User: Which surface of the target does this nanobody cover? The target is an EthD domain-containing protein from Pleosporales.

Target: MAAEGQPPLIRITVFAQHNPKLSESEFNEHWATKHGPLVAEWLQKNGIVKYVQYHTTSEARGLLSLPTLSFDGVAEFWVKDYRDFENAYSDPFYHEVVKKDEEYLFDVSTMRVTAGIELSIIEDGKIVEDPHGHL

Starting nanobody: QVQLQESGGGLVQAGGSLRLSCVASGRIFSSYVMVWFRQAPGKERKFVAAIKGGRTGYAESVKGRFTISRDNAKNTVHLQMNSLKPEDTAVYYCHSFLLFSFLDYWGKGTQVTVSS

Modelled complex:
Amino acid sequence: MAAEGQPPLIRITVFAQHNPKLSESEFNEHWATKHGPLVAEWLQKNGIVKYVQYHTTSEARGLLSLPTLSFDGVAEFWVKDYRDFENAYSDPFYHEVVKKDEEYLFDVSTMRVTAGIELSIIEDGKIVEDPHGHL
Amino acid sequence: QVQLQESGGGLVQAGGSLRLSCVASGRIFSSYVMVWFRQAPGKERKFVAAIKGGRTGYAESVKGRFTISRDNAKNTVHLQMNSLKPEDTAVYYCHSFLLFSFLDYWGKGTQVTVSS
Repeated sequence: MAAEGQPPLIRITVFAQHNPKLSESEFNEHWATKHGPLVAEWLQKNGIVKYVQYHTTSEARGLLSLPTLSFDGVAEFWVKDYRDFENAYSDPFYHEVVKKDEEYLFDVSTMRVTAGIELSIIEDGKIVEDPHGHL
Repeated sequence: QVQLQESGGGLVQAGGSLRLSCVASGRIFSSYVMVWFRQAPGKERKFVAAIKGGRTGYAESVKGRFTISRDNAKNTVHLQMNSLKPEDTAVYYCHSFLLFSFLDYWGKGTQVTVSS
């Protein structure tokens, strides 16, 4: 318990619309195959434990008969401490490399951010019998 | 609205020192990433140093010679430049942005000229 006990990870979630000069397919392809590899080591170096791209597409949204949000993508970051996330933005690599690619990919004026912790209720198809932690 | 005003530039001999200051007007200075960039004649603007949350980062060309610091009480960021070289000649710009709000601000710049 104490030997395995680490503070729960904080998940930071960033929603964005793509740069309107890009098509949906140009955005999704570049984000996945160029931007993702570009940022991976920088994020790892700066304490990001997990990084996930959520690609919402007009095809996927078209499968729903529900109101949908008007974002084109969601980037998610898991960190032990929010300060680790902040440290990434003092790293020269962000300013010299990453920021330009963000401006190419995203309409930065549309970005919105939230943060929280996860509580698993069902995991791998099984009910979690003893979920712990504070909400 | 944030406005940035640089000062402290000038002419200095190689090996000398200068201290640049950037005063930010407006609210919530401590939440901003504060950055120095520089632009030499005919070249693109290049990153020099950044500070956020007490952490600093430096371009390789200035590491060990330049120090960025901030005084949140005075809404001021500083760049201490030591062991100056002619290659450091540029207009130095103060830049700030608030993470993921995408409001970003640039000062008008201050000239630094390092003579040999």

Expert: It covers a mostly helical patch running from target Phe85 to Ser109, plus strand residues Val14 and Val113. Numbering is sequential along each chain, with no antibody scheme. Every structure here, and every gain, loss or lack of change, is calculated rather than measured.

User: The first step mutates binder glycine 53 to tyrosine. What happens?

Expert: This CDR2 glycine has no steady target contact. Computed binding goes down sharply, and no reliable pose emerges. The loop may need glycine's flexibility or small size.

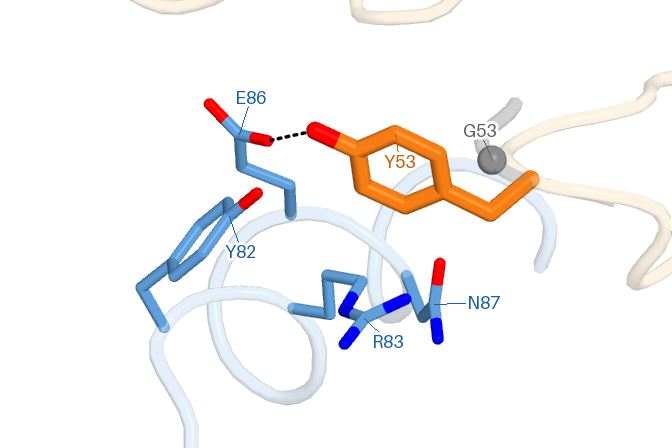
Glycine 53 to tyrosine near target Glu86 and Asn87, with the old side chain gray, the new one orange and target residues blue. The close-ups each come from a single predicted structure, whose polar contacts are dashed; the description keeps to bonds found in a majority of the models.

User: What about valine 33 to proline with phenylalanine 100 to isoleucine?

Expert: Val33 in CDR1 touches target Tyr89, and Phe100 in CDR3 lies against target Val14, Phe85, Tyr89 and Val113. Predicted binding is much weaker. The pose is uncertain, and either mutation could disturb this hydrophobic packing.

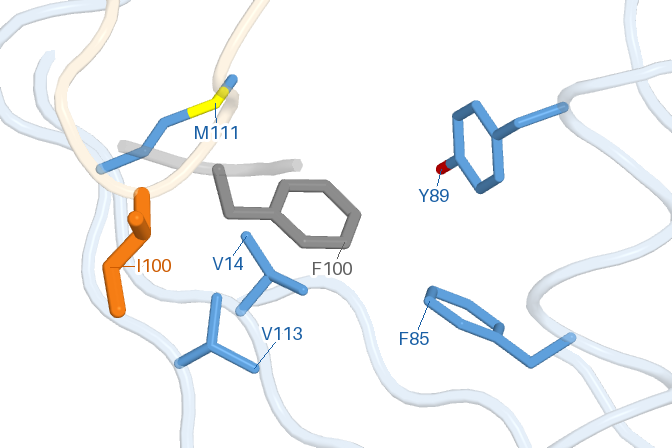
Phenylalanine 100 to isoleucine, overlaid on the earlier pose beside target Val14, Phe85 and Tyr89.

User: And arginine 55 to proline?

Expert: Arg55 in CDR2 rests against target Asn87. The mutation is predicted to destabilize the complex greatly. No clear pose remains, perhaps because proline constrains the loop's backbone.

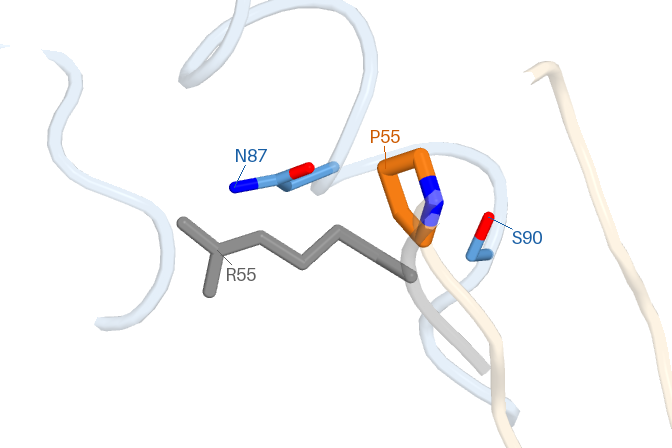
Arginine 55 to proline near target Asn87 and Ser90.

User: Phenylalanine 100 to alanine?

Expert: This replaces the ring that meets the target's hydrophobic cluster around Phe85. The modelled interaction gets far weaker, with no dependable placement. A methyl group probably cannot fill that space.

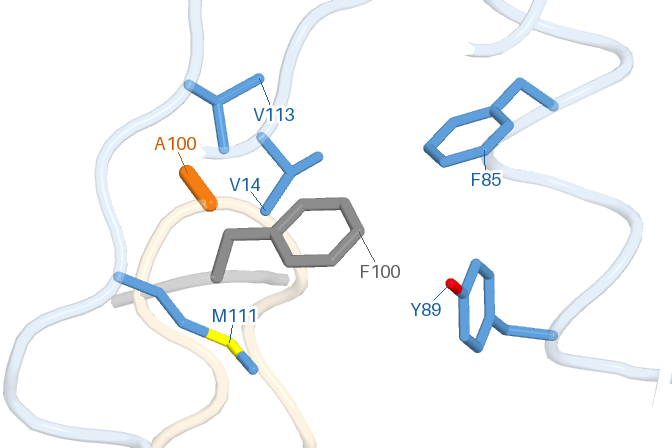
Phenylalanine 100 to alanine beside target Val14, Phe85 and Val113.

User: Arginine 55 to lysine?

Expert: The contact at stake is again with target Asn87. Computed binding is about the same, so the start remains the running best. Lysine keeps that contact and adds a backbone hydrogen bond to target Ser90, while binder Val35 loses touch with target His95. One long, positive side chain seems to stand in for the other.

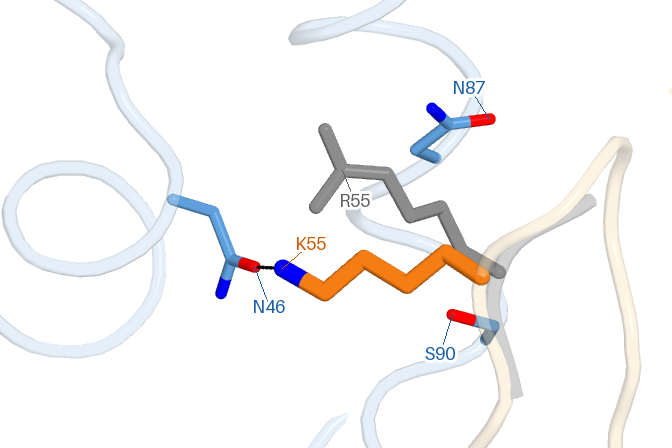
Arginine 55 to lysine near target Asn46, Asn87 and Ser90.

User: Glycine 57 to arginine?

Expert: Gly57 in CDR2 hydrogen-bonds to target Ser90, backbone to backbone. The mutation is expected to reduce affinity severely. The pose is unresolved, but so close an approach probably leaves no room for arginine.

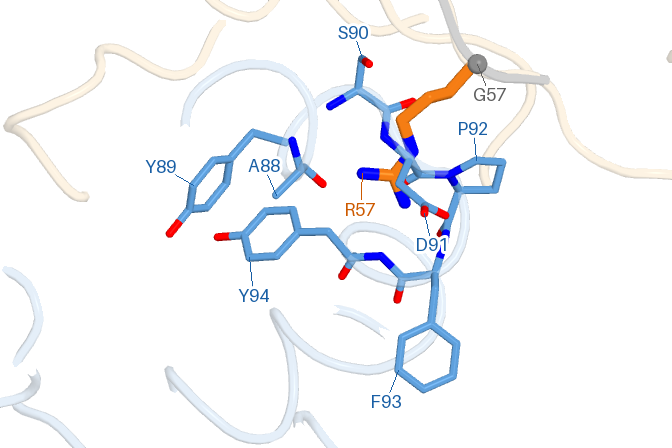
Glycine 57 to arginine, overlaid on the earlier pose near target Ser90 and Pro92.

User: Arginine 55 to phenylalanine with phenylalanine 100 to tyrosine?

Expert: The originals meet target Asn87 and the hydrophobic cluster, respectively. Predicted binding is weaker, with no trustworthy pose. Burying a hydroxyl may be costly, but the two effects cannot be separated.

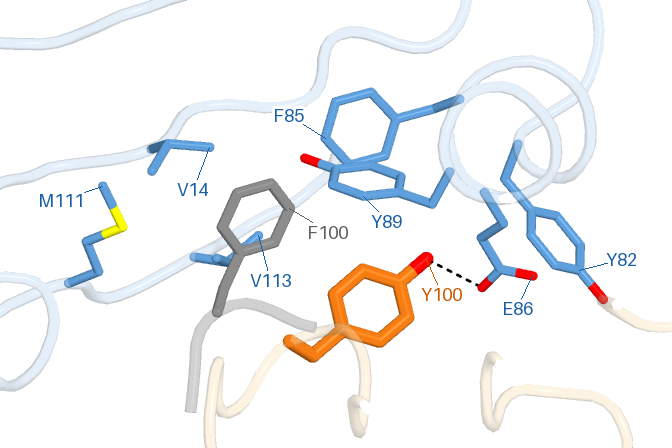
Phenylalanine 100 to tyrosine beside target Val14, Phe85 and Tyr89.

User: Phenylalanine 97 to isoleucine with leucine 99 to tyrosine?

Expert: In CDR3, Phe97 touches target His95 and Leu99 touches target Tyr89. Computed binding goes down steeply, leaving the placement unclear. Losing one ring or crowding in another could spoil the fit.

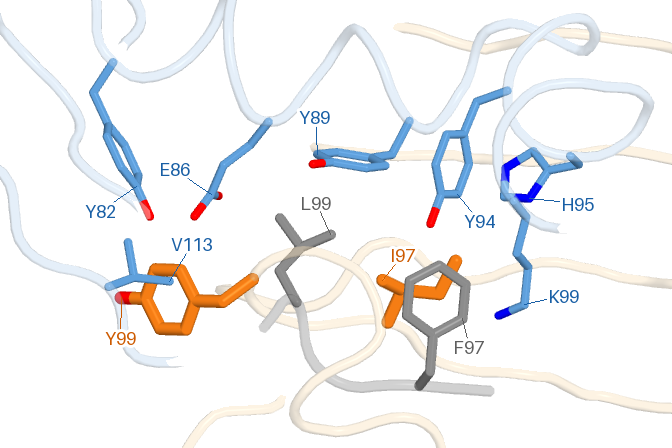
Leucine 99 to tyrosine and phenylalanine 97 to isoleucine near target Tyr89 and His95.

User: Alanine 50 to glutamate with glycine 57 to threonine?

Expert: Ala50 in CDR2 sits against target Ser90 and His95, and Gly57 bonds to that serine's backbone. The pair is predicted to destabilize the complex heavily. No firm pose results, and either larger side chain might hold CDR2 away from the target.

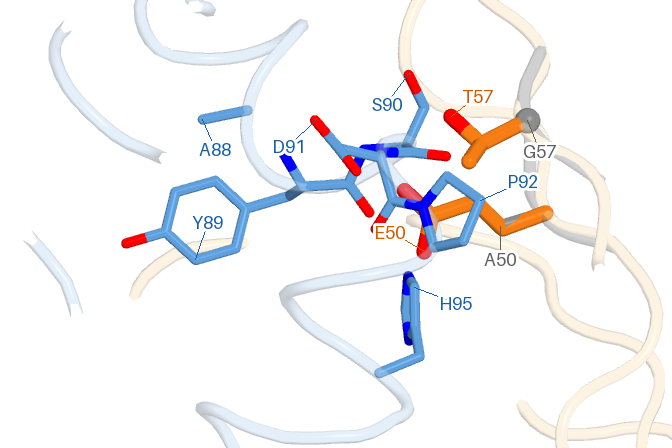
Alanine 50 to glutamate and glycine 57 to threonine, overlaid on the earlier pose near target Ser90 and His95.

User: Tyrosine 58 to isoleucine with the binder's histidine 95 to proline?

Expert: Tyr58 in CDR2 grazes target Pro92, and binder His95 in CDR3 hydrogen-bonds to target Lys99. The modelled interaction gets much weaker, without a settled pose. Proline cannot make that side-chain bond and may distort the loop's base, though this step does not isolate it.

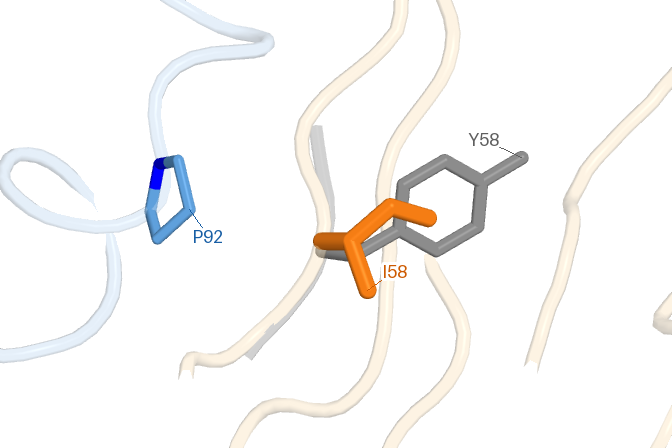
Tyrosine 58 to isoleucine beside target Pro92.

User: Phenylalanine 100 to isoleucine alone?

Expert: The ring contacts target Val14, Phe85, Tyr89 and Val113. Predicted binding is far weaker, and the pose is unreliable. Hydrophobicity alone seems insufficient, so the ring's reach and flat shape probably matter.

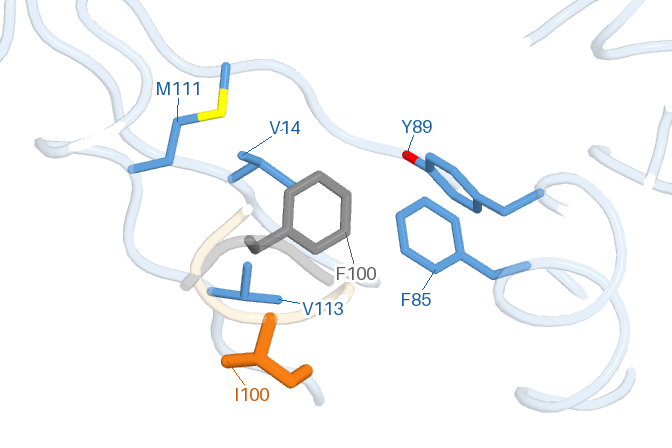
Phenylalanine 100 to isoleucine near target Phe85, Met111 and Val113.

User: Tyrosine 32 to phenylalanine?

Expert: Tyr32 in CDR1 makes no lasting target contact. Computed binding goes up, and this becomes the running best. Phe32 has no steady contact either, so the effect is presumably indirect. Binder Phe97 now touches target Lys99, and binder Asp104 forms a salt bridge with it. That lysine loses its bond to binder His95, while binder Val35 and Glu44 part from target His95 and Lys100, respectively.

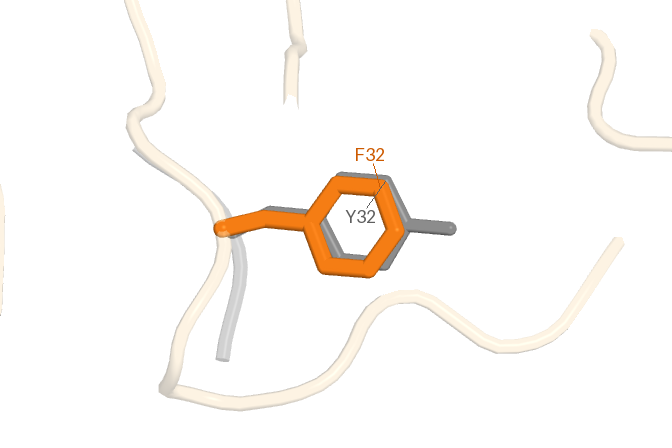
Tyrosine 32 to phenylalanine, with no target residue near enough to draw.

User: Leucine 99 to proline?

Expert: Binder Leu99 leans on target Tyr89. The mutation is expected to enhance affinity and is carried forward. Proline keeps the contact and may stiffen CDR3 in a suitable shape. Binder Val33, Val35 and Gly57 recover their starting contacts with target Tyr89, His95 and Ser90, respectively, while binder Phe97 leaves target Lys99.

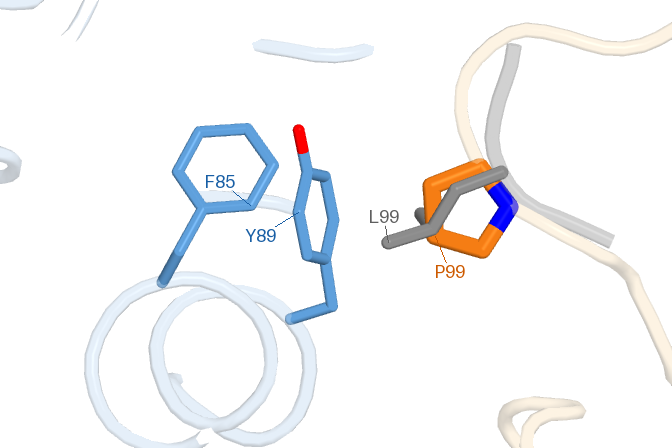
Leucine 99 to proline beside target Phe85 and Tyr89.

User: Lysine 52 to alanine?

Expert: Lys52 in CDR2 lies against target Glu86 and forms a salt bridge with it. The modelled interaction gets stronger, giving a new running best. Ala52 nestles against target Tyr89 and Ser90, and binder Gly54 gains a backbone hydrogen bond to target Asn87, although binder Phe100 loses target Tyr89. A closer CDR2 fit may outweigh the salt bridge, whose charges are costly to strip of water.

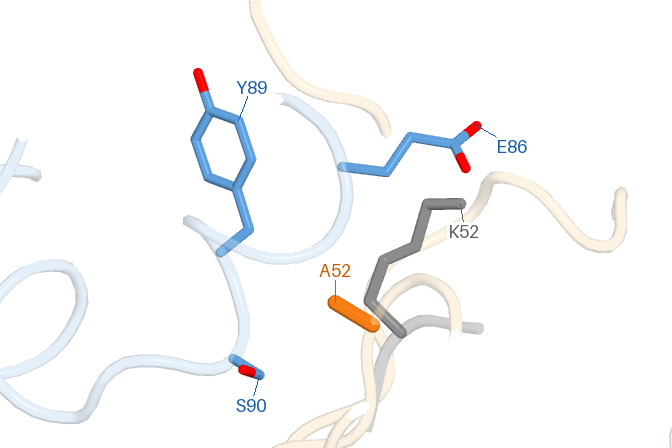
Lysine 52 to alanine near target Glu86, Tyr89 and Ser90.

User: Glycine 54 to threonine with phenylalanine 102 to alanine?

Expert: Gly54 has that backbone bond to target Asn87, while Phe102 in CDR3 now only brushes target Val108. The pair is predicted to stabilize the complex, and both join the running best. Thr54 keeps the backbone bond and adds another hydrogen bond to the same asparagine. Ala102 meets target Ser109, and binder Phe97 regains target Lys99. The new hydroxyl, the reduced bulk or both could be responsible.

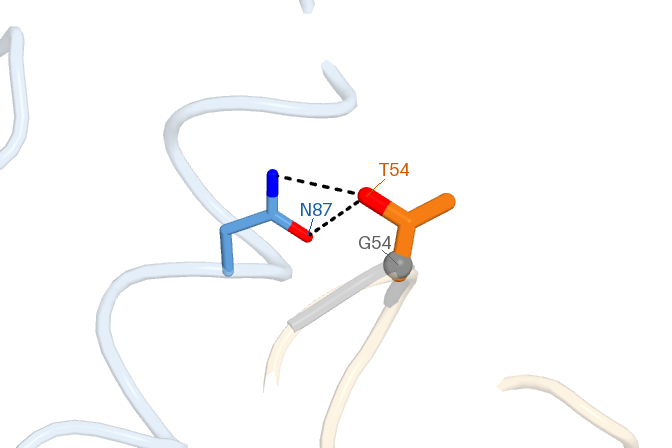
Glycine 54 to threonine beside target Asn87.

User: Tyrosine 58 to isoleucine alone?

Expert: Tyr58 only skims target Pro92. Predicted binding is essentially unchanged, so tyrosine stays. Isoleucine makes the same glancing contact, which suggests that proline at binder position 95 drove the earlier paired loss, though the background differs.

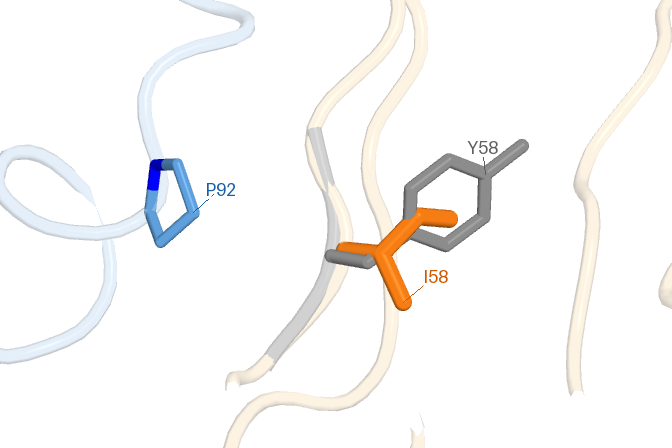
Tyrosine 58 to isoleucine near target Pro92.

User: Alanine 50 to histidine?

Expert: Ala50 is still tucked against target Ser90 and His95. Computed binding goes down a long way, with no convincing pose. As with glutamate in the earlier pair, the side chain is probably too large.

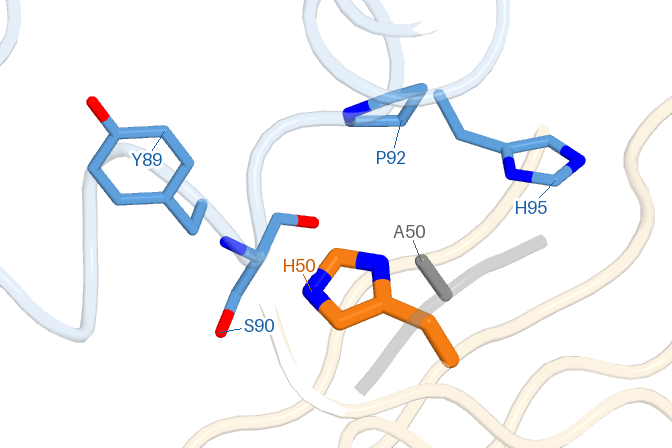
Alanine 50 to histidine among target Tyr89, Ser90, Pro92 and His95.

User: Alanine 59 to arginine?

Expert: Ala59 in CDR2 scarcely reaches target Glu96. The modelled interaction holds about level, and the mutation is not kept. Arginine finds no steady partner despite the nearby acid, perhaps because it stays in solvent.

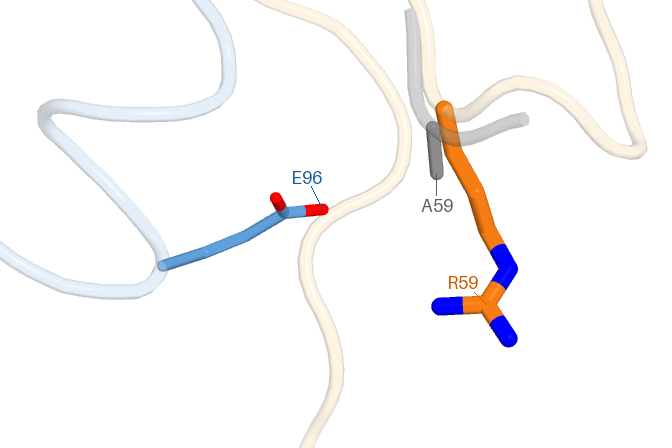
Alanine 59 to arginine near target Glu96.

User: Which design comes out best overall?

Expert: It combines tyrosine 32 to phenylalanine, lysine 52 to alanine, glycine 54 to threonine, leucine 99 to proline and phenylalanine 102 to alanine. Its predicted binding is much stronger than the start's, and its interface is modelled with confidence.

Final nanobody: QVQLQESGGGLVQAGGSLRLSCVASGRIFSSFVMVWFRQAPGKERKFVAAIAGTRTGYAESVKGRFTISRDNAKNTVHLQMNSLKPEDTAVYYCHSFLPFSALDYWGKGTQVTVSS

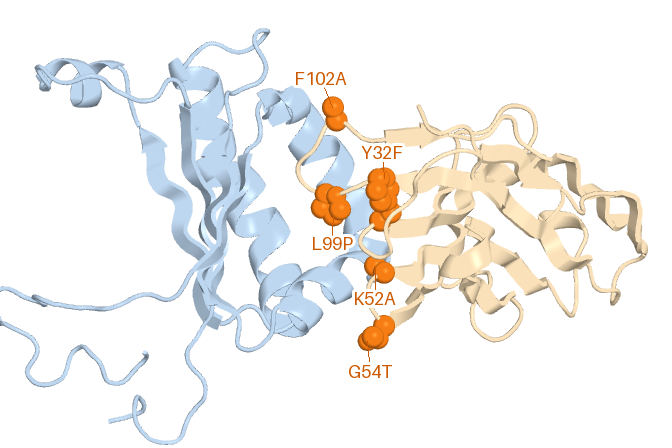
The whole final complex, with the target pale blue, the binder pale orange and side chains that differ from the start as orange spheres.

User: What does this target want from a binder?

Expert: The predictions favor aromatic anchors in CDR3: Phe100 against target Val14, Phe85, Met111 and Val113, and Phe97 against target Tyr89, Tyr94, His95 and Lys99. Compact binder residues Val33, Ala52 and Pro99 surround target Tyr89, while binder Val35 and framework Phe47 cover target His95.

Among polar contacts, the favored design sets Thr54 and a long arginine at binder position 55 against target Asn87, with lysine a likely substitute for the arginine. Binder Asp104 pairs with target Lys99, though it lies near the like charge of target Glu103. Phenylalanine at binder position 32 appears to help indirectly, while 58 and 59 tolerate the single mutations tried.

The predictions argue against replacing binder Phe100 with a smaller aliphatic residue, against proline at 55 and probably 95, and against bulk at 50, 53 and 57, where small residues seem to let CDR2 keep its shape and lie close to the target.